A tryptophan near the C-terminus marks this site on the target, a BLUF domain-containing protein from Acetobacteraceae. The starting design is a 72-residue minibinder whose second and third helices face the site. All structures and binding verdicts here come from computed models of the interface, and none is measured.

Target sequence: MRAYSNMRKPLTSGALYRLIYCSRNIIARVVPDASTPEGLEREIQAILAVARERNKASNVTGALLFTALGFAQVLEGAREVVEPLFERIGADPRHADVTVLSFTPTGRRSFPDWPMGFCGQPSPAATDPLAHLLADANFGGRRATTGSDVLRMLEHIVQRENEWIAA

Starting design: RERRRVERILARLERAAESLAESGGGSLEEAIRRFERVFKKTIKNSGLSKEDKIRIYKRVMILAYFLYIRRR

The predicted pose of the binder on its target:
Amino acid sequence: MRAYSNMRKPLTSGALYRLIYCSRNIIARVVPDASTPEGLEREIQAILAVARERNKASNVTGALLFTALGFAQVLEGAREVVEPLFERIGADPRHADVTVLSFTPTGRRSFPDWPMGFCGQPSPAATDPLAHLLADANFGGRRATTGSDVLRMLEHIVQRENEWIAA
Amino acid sequence: RERRRVERILARLERAAESLAESGGGSLEEAIRRFERVFKKTIKNSGLSKEDKIRIYKRVMILAYFLYIRRR
Repeated sequence: MRAYSNMRKPLTSGALYRLIYCSRNIIARVVPDASTPEGLEREIQAILAVARERNKASNVTGALLFTALGFAQVLEGAREVVEPLFERIGADPRHADVTVLSFTPTGRRSFPDWPMGFCGQPSPAATDPLAHLLADANFGGRRATTGSDVLRMLEHIVQRENEWIAA
Repeated sequence: RERRRVERILARLERAAESLAESGGGSLEEAIRRFERVFKKTIKNSGLSKEDKIRIYKRVMILAYFLYIRRR
């Protein structure tokens, strides 16, 4: 009996998908000028500029969290666009240990106005929100940060950015 | 200069996030809303540029989410 599993939103060409991944930040290892705060900021802005232009051109939306330890990113778009995009992202030498947290169809964009929203901590901090996510596999522990936690956080912060601009 | 003011306000908000996380009960959403009220009061008359207010907001909200998720 397969009726209800096949009746959820079908996977069709052009269906909207949301990919959430995390990865380990190794920018300082592979980009010489990124060992300073100023160089890291330049590298981050260059990453954002390329991502925003690419995403606008291909109707992709999303948000990026960047910390000293890693990245977490949400990408939303047609499956045929998001899959090849993620393959390119996975091959990027500026990060490692790329882990998909979820890749599911969705009925709405969480970041409809953002080719790439951004939250970042370019300088090291004593507390890093990606630490548990990157450590992975706390099976019996209290809890681990999940893909839905990443989505909820970025959706809240990025969507409210315009409210603070207006104030 | 504004950098020094940013650093002072950021440190104050980080301490507030930690304090609320230690004393808090309730859902993640309730805890985040409580912290946002503290944030709004703190920056209302801070004299900071809009750009710096946004930068501080993003940083302290990331911290607040991290602290409250850990508590969960």

Each trial makes substitutions in the parent sequence, the best design up to that point. Residues numbered above 100 belong to the target, including that tryptophan, W164. Lower numbers belong to the binder unless stated otherwise.

## Trial 1: Positions 57 and 58

Do Y57M and K58H leave binding better or worse than in the starting design?

Prediction: Better. In helix 3, M57 keeps the tyrosine's packing on I157 and W164 and adds E161. H58 trades the lysine's salt bridge with E161 for a hydrogen bond, and bonds to the backbone of G120 instead of F118. The whole pose shifts, bringing I32 onto H156 and F35 onto W164, so the gain may be spread widely. Both substitutions carry forward.

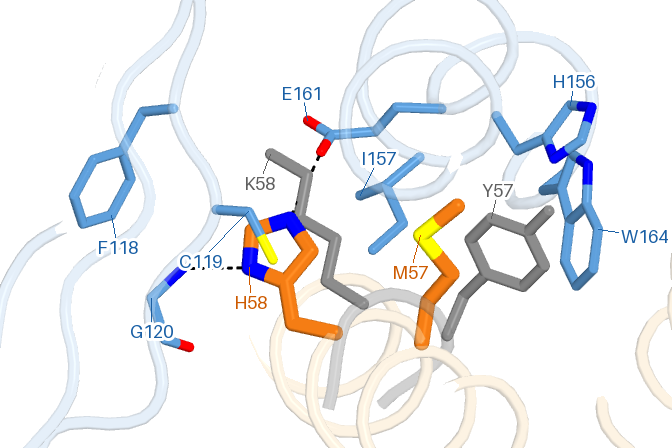
K58H and Y57M near F118, G120, E161 and W164, with old side chains gray, new ones orange and target residues blue. Only one of the repeated predictions is pictured each time, with dashes for its possible hydrogen bonds; the description keeps to bonds found in a majority of the models.

## Trial 2: Positions 35, 36 and 39

Would you expect F35L, E36V and F39H to destabilise the complex?

Prediction: Yes, it is likely destabilised severely. All three original helix 2 residues lie against W164, and E36 also forms a salt bridge with R160. The variant cannot be placed reliably, so its contacts are unknown. Replacing two phenyl rings and a charged partner at once plausibly undermines the fit around the tryptophan.

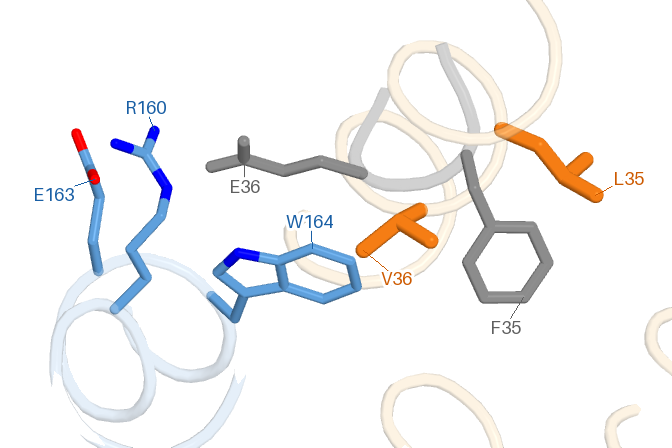
E36V and F35L near R160, E163 and W164, with the variant laid onto the parent's pose.

## Trial 3: Positions 29, 35, 36 and 53

Is the combination of E29D, F35Y, E36G and K53V an upgrade?

Prediction: No, a downgrade. Y35 still rests on W164, but D29 loses the salt bridge with R152 and G36 loses the one with R160. G36 only grazes W164, as V53 does I165. Shorter side chains appear to cost reach here, and glycine may also loosen helix 2.

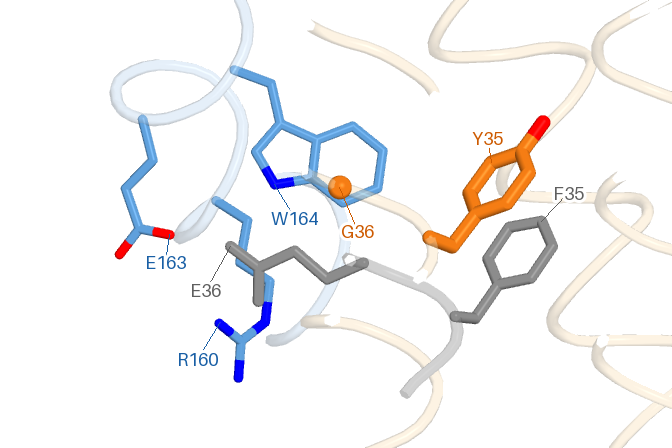
E36G and F35Y near R160, E163 and W164.

## Trial 4: Positions 29, 65 and 66

If built, would a variant with E29V, Y65F and F66Y beat the parent sequence at binding?

Prediction: Most likely, yes. Y65 packs only on M153, whereas F65 also reaches P129, L133, D149, V150 and the target's L65. Shedding the hydroxyl probably lets the ring settle into this largely nonpolar pocket. Y66 adds D128 and H132 to its contacts with T127 and P129, while V29 exchanges the R152 salt bridge for packing. All three carry forward, their separate contributions unresolved.

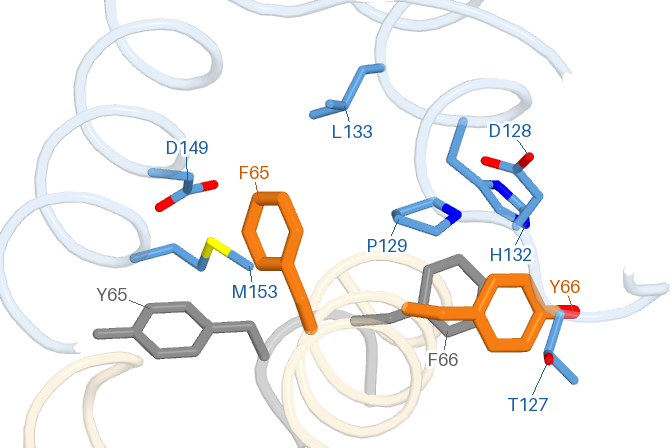
Y65F and F66Y near P129, H132, L133 and M153.

## Trial 5: Positions 28, 65 and 72

Does the variant with L28Y, F65M and R72W bind the target better or worse than the parent sequence?

Prediction: Much worse. Of the phenylalanine's pocket contacts, M65 keeps only M153, suggesting that a slim, flexible chain cannot replace the ring. At the binder's tip, W72 gives up the arginine's salt bridge with D149 and finds no lasting partner. Position 28 moves from D149 to R152.

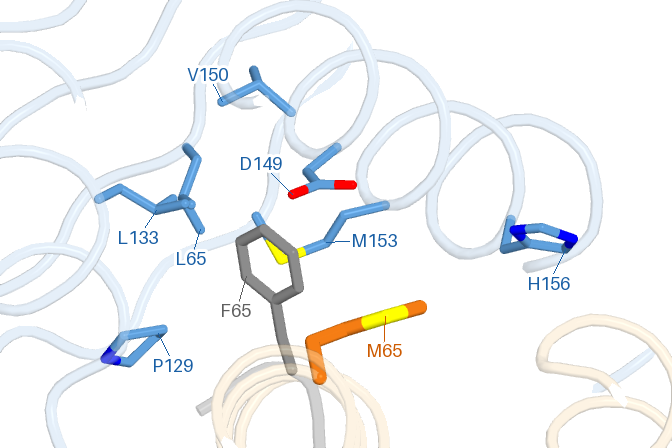
F65M near P129, L133, V150 and M153.

## Trial 6: Positions 39, 53 and 66

Are F39I, K53M and Y66G likely to destabilise the complex?

Prediction: Yes, the complex is likely less stable. I39 no longer holds W164, and F35 loses it too. M53 cannot make the lysine's hydrogen bonds to the backbone of I165 and A167. G66 merely brushes the surface around P129 that the tyrosine covers. Any of these losses could contribute.

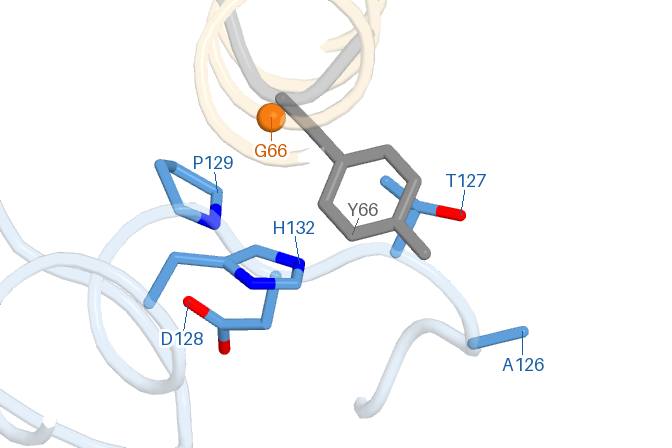
Y66G near T127, D128, P129 and H132.

## Trial 7: Positions 29 and 66

Does pairing V29D with Y66G give an upgrade?

Prediction: Yes, an upgrade. D29 replaces simple packing on R152 with a salt bridge and hydrogen-bonds to H156, partners it does not secure in trial 3's different background. G66 again makes little contact, but L67 settles on T127 and I69 on D149. A ring at 66 thus seems dispensable, which points to positions 39 and 53 as the likelier trouble in trial 6. Both substitutions carry forward.

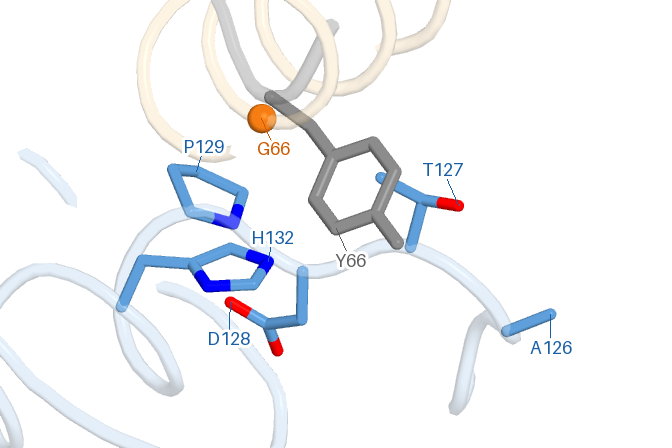
Y66G beside T127, D128, P129 and H132.

## Trial 8: Positions 33, 36 and 53

Would a binder made with R33E, E36I and K53R outdo the parent sequence?

Prediction: Probably not; they would be even. I36 keeps the packing on W164 and sheds both the R160 salt bridge and a close like charge, E163. E33 takes over the bridge, where R33 has no steady contact, which may compensate. R53 holds I165 just as the lysine does. The parent sequence stays.

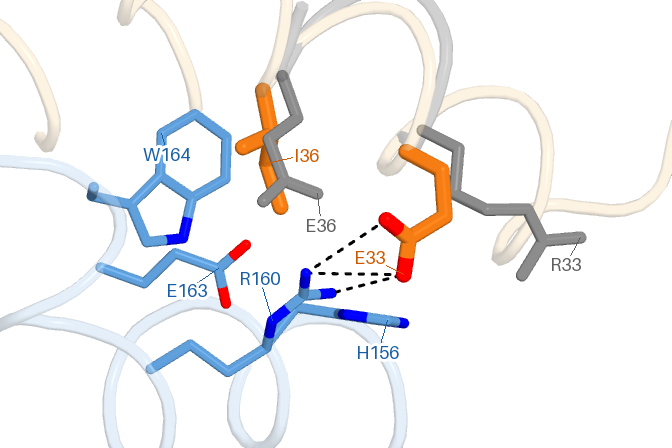
E36I and R33E near H156, R160 and W164.

## Trial 9: Positions 68 and 69

With Y68R and I69T, is binding better or worse?

Prediction: Far worse. I69 lies against H132, L133 and D149, but the smaller, polar T69 only skims P129. Position 68 goes from a faint touch on D149 to no steady contact, despite arginine's complementary charge. Lost nonpolar packing at 69 is the more visible explanation.

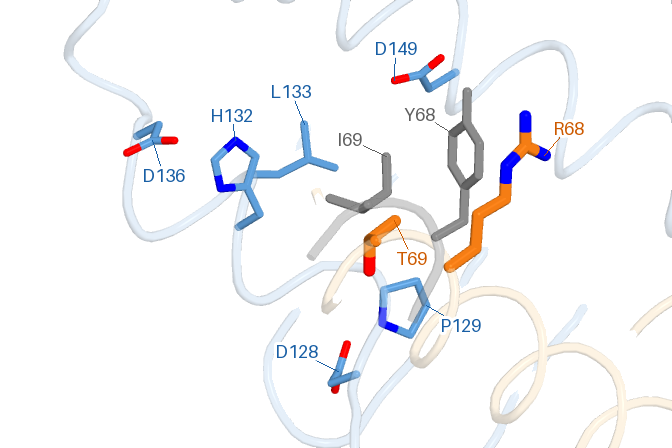
I69T and Y68R near P129, H132, L133 and D149.

## Trial 10: Positions 29 and 70

Should D29Q and R70E be expected to destabilise the complex?

Prediction: Yes, they likely do. Neutral Q29 keeps neither the salt bridge with R152 nor the hydrogen bond to H156. E70 packs on H132 as the arginine does, so position 29 is the clearer suspect, although an effect of the reversed charge at 70 cannot be excluded.

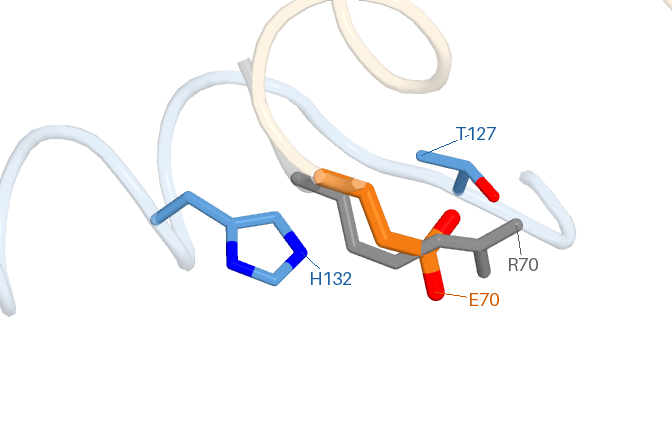
R70E near T127 and H132.

## Trial 11: Positions 32 and 68

Do I32M and Y68N amount to an upgrade?

Prediction: No, a downgrade. From helix 2, I32 spans M153, H156 and W164, while M32 retains only H156. The branched isoleucine seems to fit this spot more snugly. N68 loses the tyrosine's slight contact with D149, and neighbouring F65 and I69 each lose some packing.

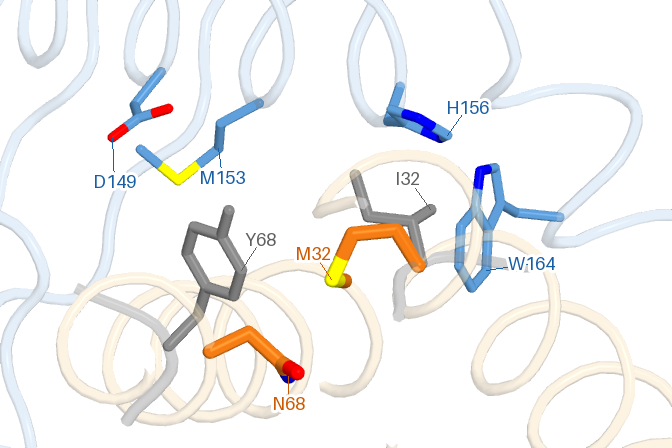
I32M and Y68N near D149, M153, H156 and W164.

## Trial 12: Positions 68 and 72

Assuming it were built, would the variant with Y68L and R72W bind more tightly than the parent sequence?

Prediction: Probably not; it would fall short. Neither new side chain engages the target steadily. The R72 salt bridge with D149 disappears, and F65 slips from P129 and the target's L65. Every replacement of Y68 so far accompanies a predicted loss, but its scant contact does not explain why, and it never changes alone.

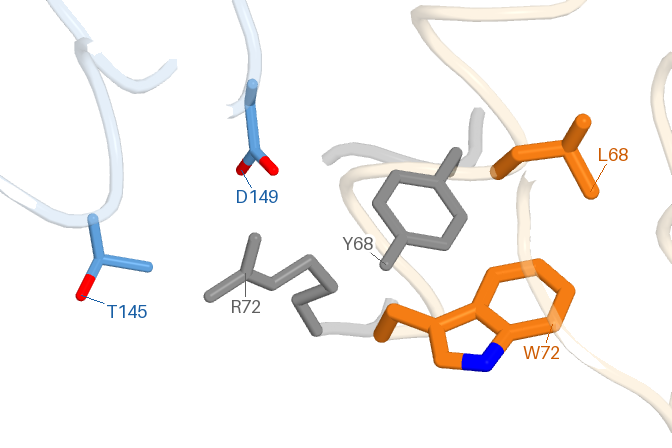
R72W and Y68L near T145 and D149.

## Trial 13: Positions 39, 53, 54 and 69

Do F39Y, K53R, I54R and I69L leave the binder binding better or worse?

Prediction: Better. Y39 keeps a ring on W164 and adds a hydrogen bond to its backbone. R54 preserves the packing on E161 and I165 while forming a salt bridge with E161. R53 keeps its bond to I165 and extends to A167, and L69 swaps D149 for P129 while holding H132 and L133. Adding polar bonds while preserving packing plausibly explains the gain. All four carry forward.

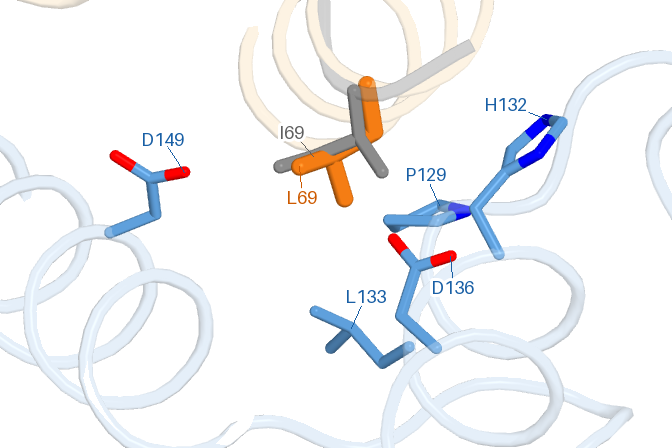
I69L near P129, H132, L133 and D149.

## Trial 14: Positions 36, 54, 57 and 72

Would you expect E36K, R54Q, M57R and R72K to destabilise the complex?

Prediction: Yes, it is likely destabilised. K36 pairs with E163 instead of R160, and R57 takes over the E161 salt bridge that Q54 gives up. However, R57 loses the methionine's packing on I157 and I165. K72 reaches only D149, whereas R72 in this parent also pairs with D136. The new bridges apparently do not repay these losses.

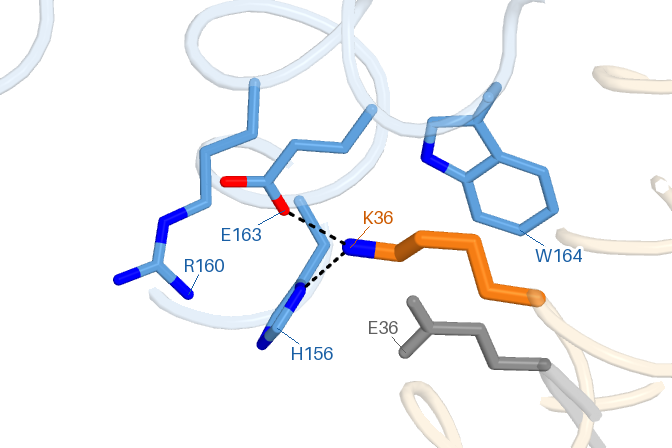
E36K near H156, R160, E163 and W164.

## Trial 15: Positions 39, 54, 65 and 66

Is the set Y39F, R54M, F65I and G66L an upgrade?

Prediction: No, a steep downgrade. I65 touches only M153 and I157, leaving most of the pocket, and L66 adds packing on P129 alone. F39 loses the backbone bond to W164, M54 loses the E161 salt bridge, and D29 parts from R152. As in trial 5, removing the ring at 65 coincides with a large predicted drop, though other substitutions may share the blame.

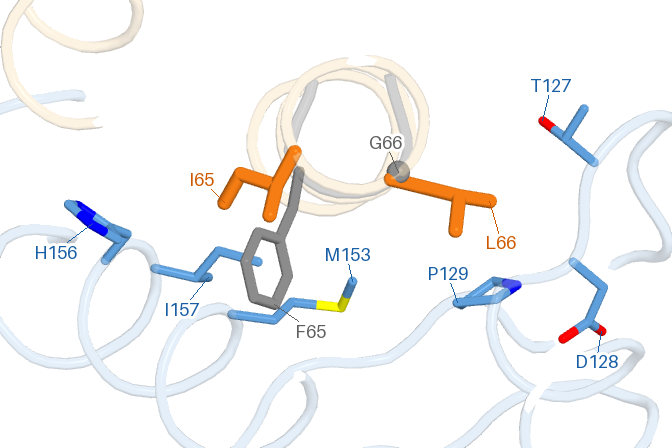
F65I and G66L near P129, M153 and I157, with the old binder laid onto the new pose.

## Trial 16: Positions 50 and 63

If made, would a variant carrying K50R and L63Y beat the parent sequence at binding?

Prediction: Probably not; the two would be about level. R50 stays on I165 and adds a hydrogen bond to N162. Y63 packs on T127 as the leucine does, while F65 loses L133. These helix 3 positions seem to tolerate larger side chains without clear benefit, and the parent sequence stays.

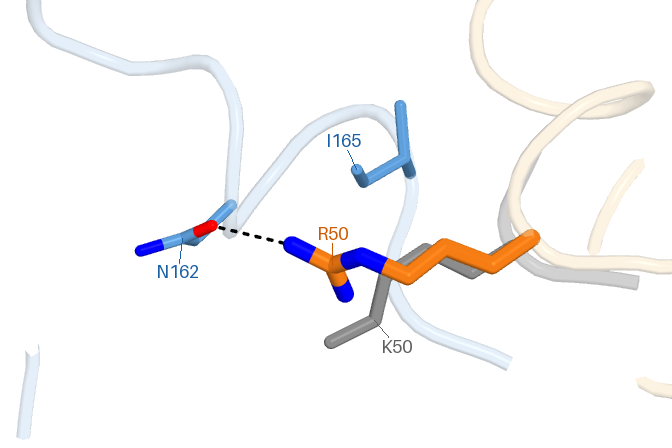
K50R near N162 and I165.

## Trial 17: Positions 36, 63 and 72

Is binding better or worse after E36V, L63V and R72M?

Prediction: Much worse. Uncharged M72 loses the salt bridges with D136 and D149. V36 stays on W164 but drops R160, with no E33 to step in as in trial 8. The shorter V63 scarcely reaches T127. Losing charge pairs on both sides of the site probably accounts for much of the fall.

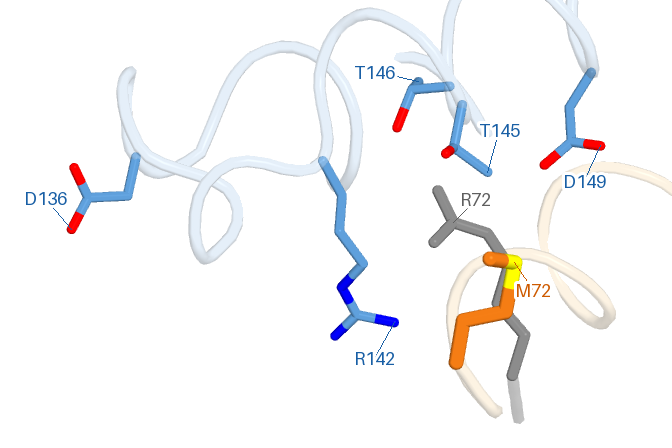
R72M near D136, R142 and D149.

## What the target wants

The best design comes from trial 13 and is predicted to bind far better than the starting design, with a confidently modelled interface.

Final design: RERRRVERILARLERAAESLAESGGGSLDEAIRRFERVYKKTIKNSGLSKEDRRRIMHRVMILAFGLYLRRR

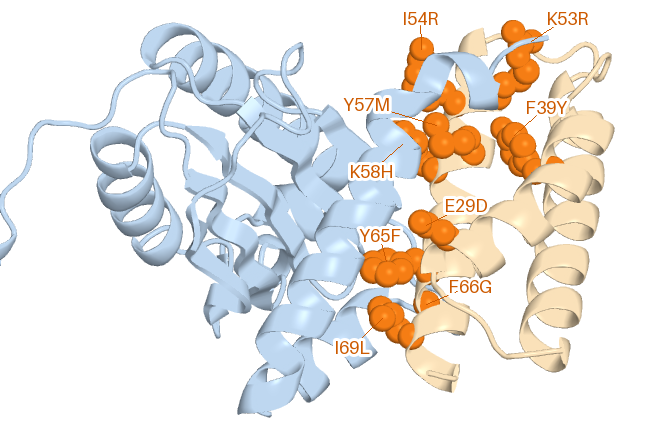
The final complex, with the target pale blue, the binder pale orange and side chains that differ from the start as orange spheres.

Because substitutions arrive in groups, each preference is an inference. The predictions favor two well-packed regions. One is the pocket around P129, L133, V150 and M153, which suits phenylalanine at 65 with leucine or isoleucine at 69. The other surrounds W164 and I157, and suits isoleucine at 32, methionine at 57 and an aromatic ring at 39, where tyrosine can also bond to the backbone. Between them, H58 bonds to the strand at F118 and G120, while M61 and I62 supply further packing.

Around these regions, the predictions favor complementary charges: aspartate at 29 for R152, glutamate at 36 or 33 for R160, and arginine at 54 for E161 and at 72 for D136 and D149. Lysine or arginine at 53 holds the backbone of I165.

Position 66 can be as small as glycine, and 50 and 63 accept larger residues. The predictions argue against removing the ring at 65 or 39, making 69 small and polar, replacing R72, or leaving R160 without an acidic partner. Y68 is also safest kept, although its role remains unexplained.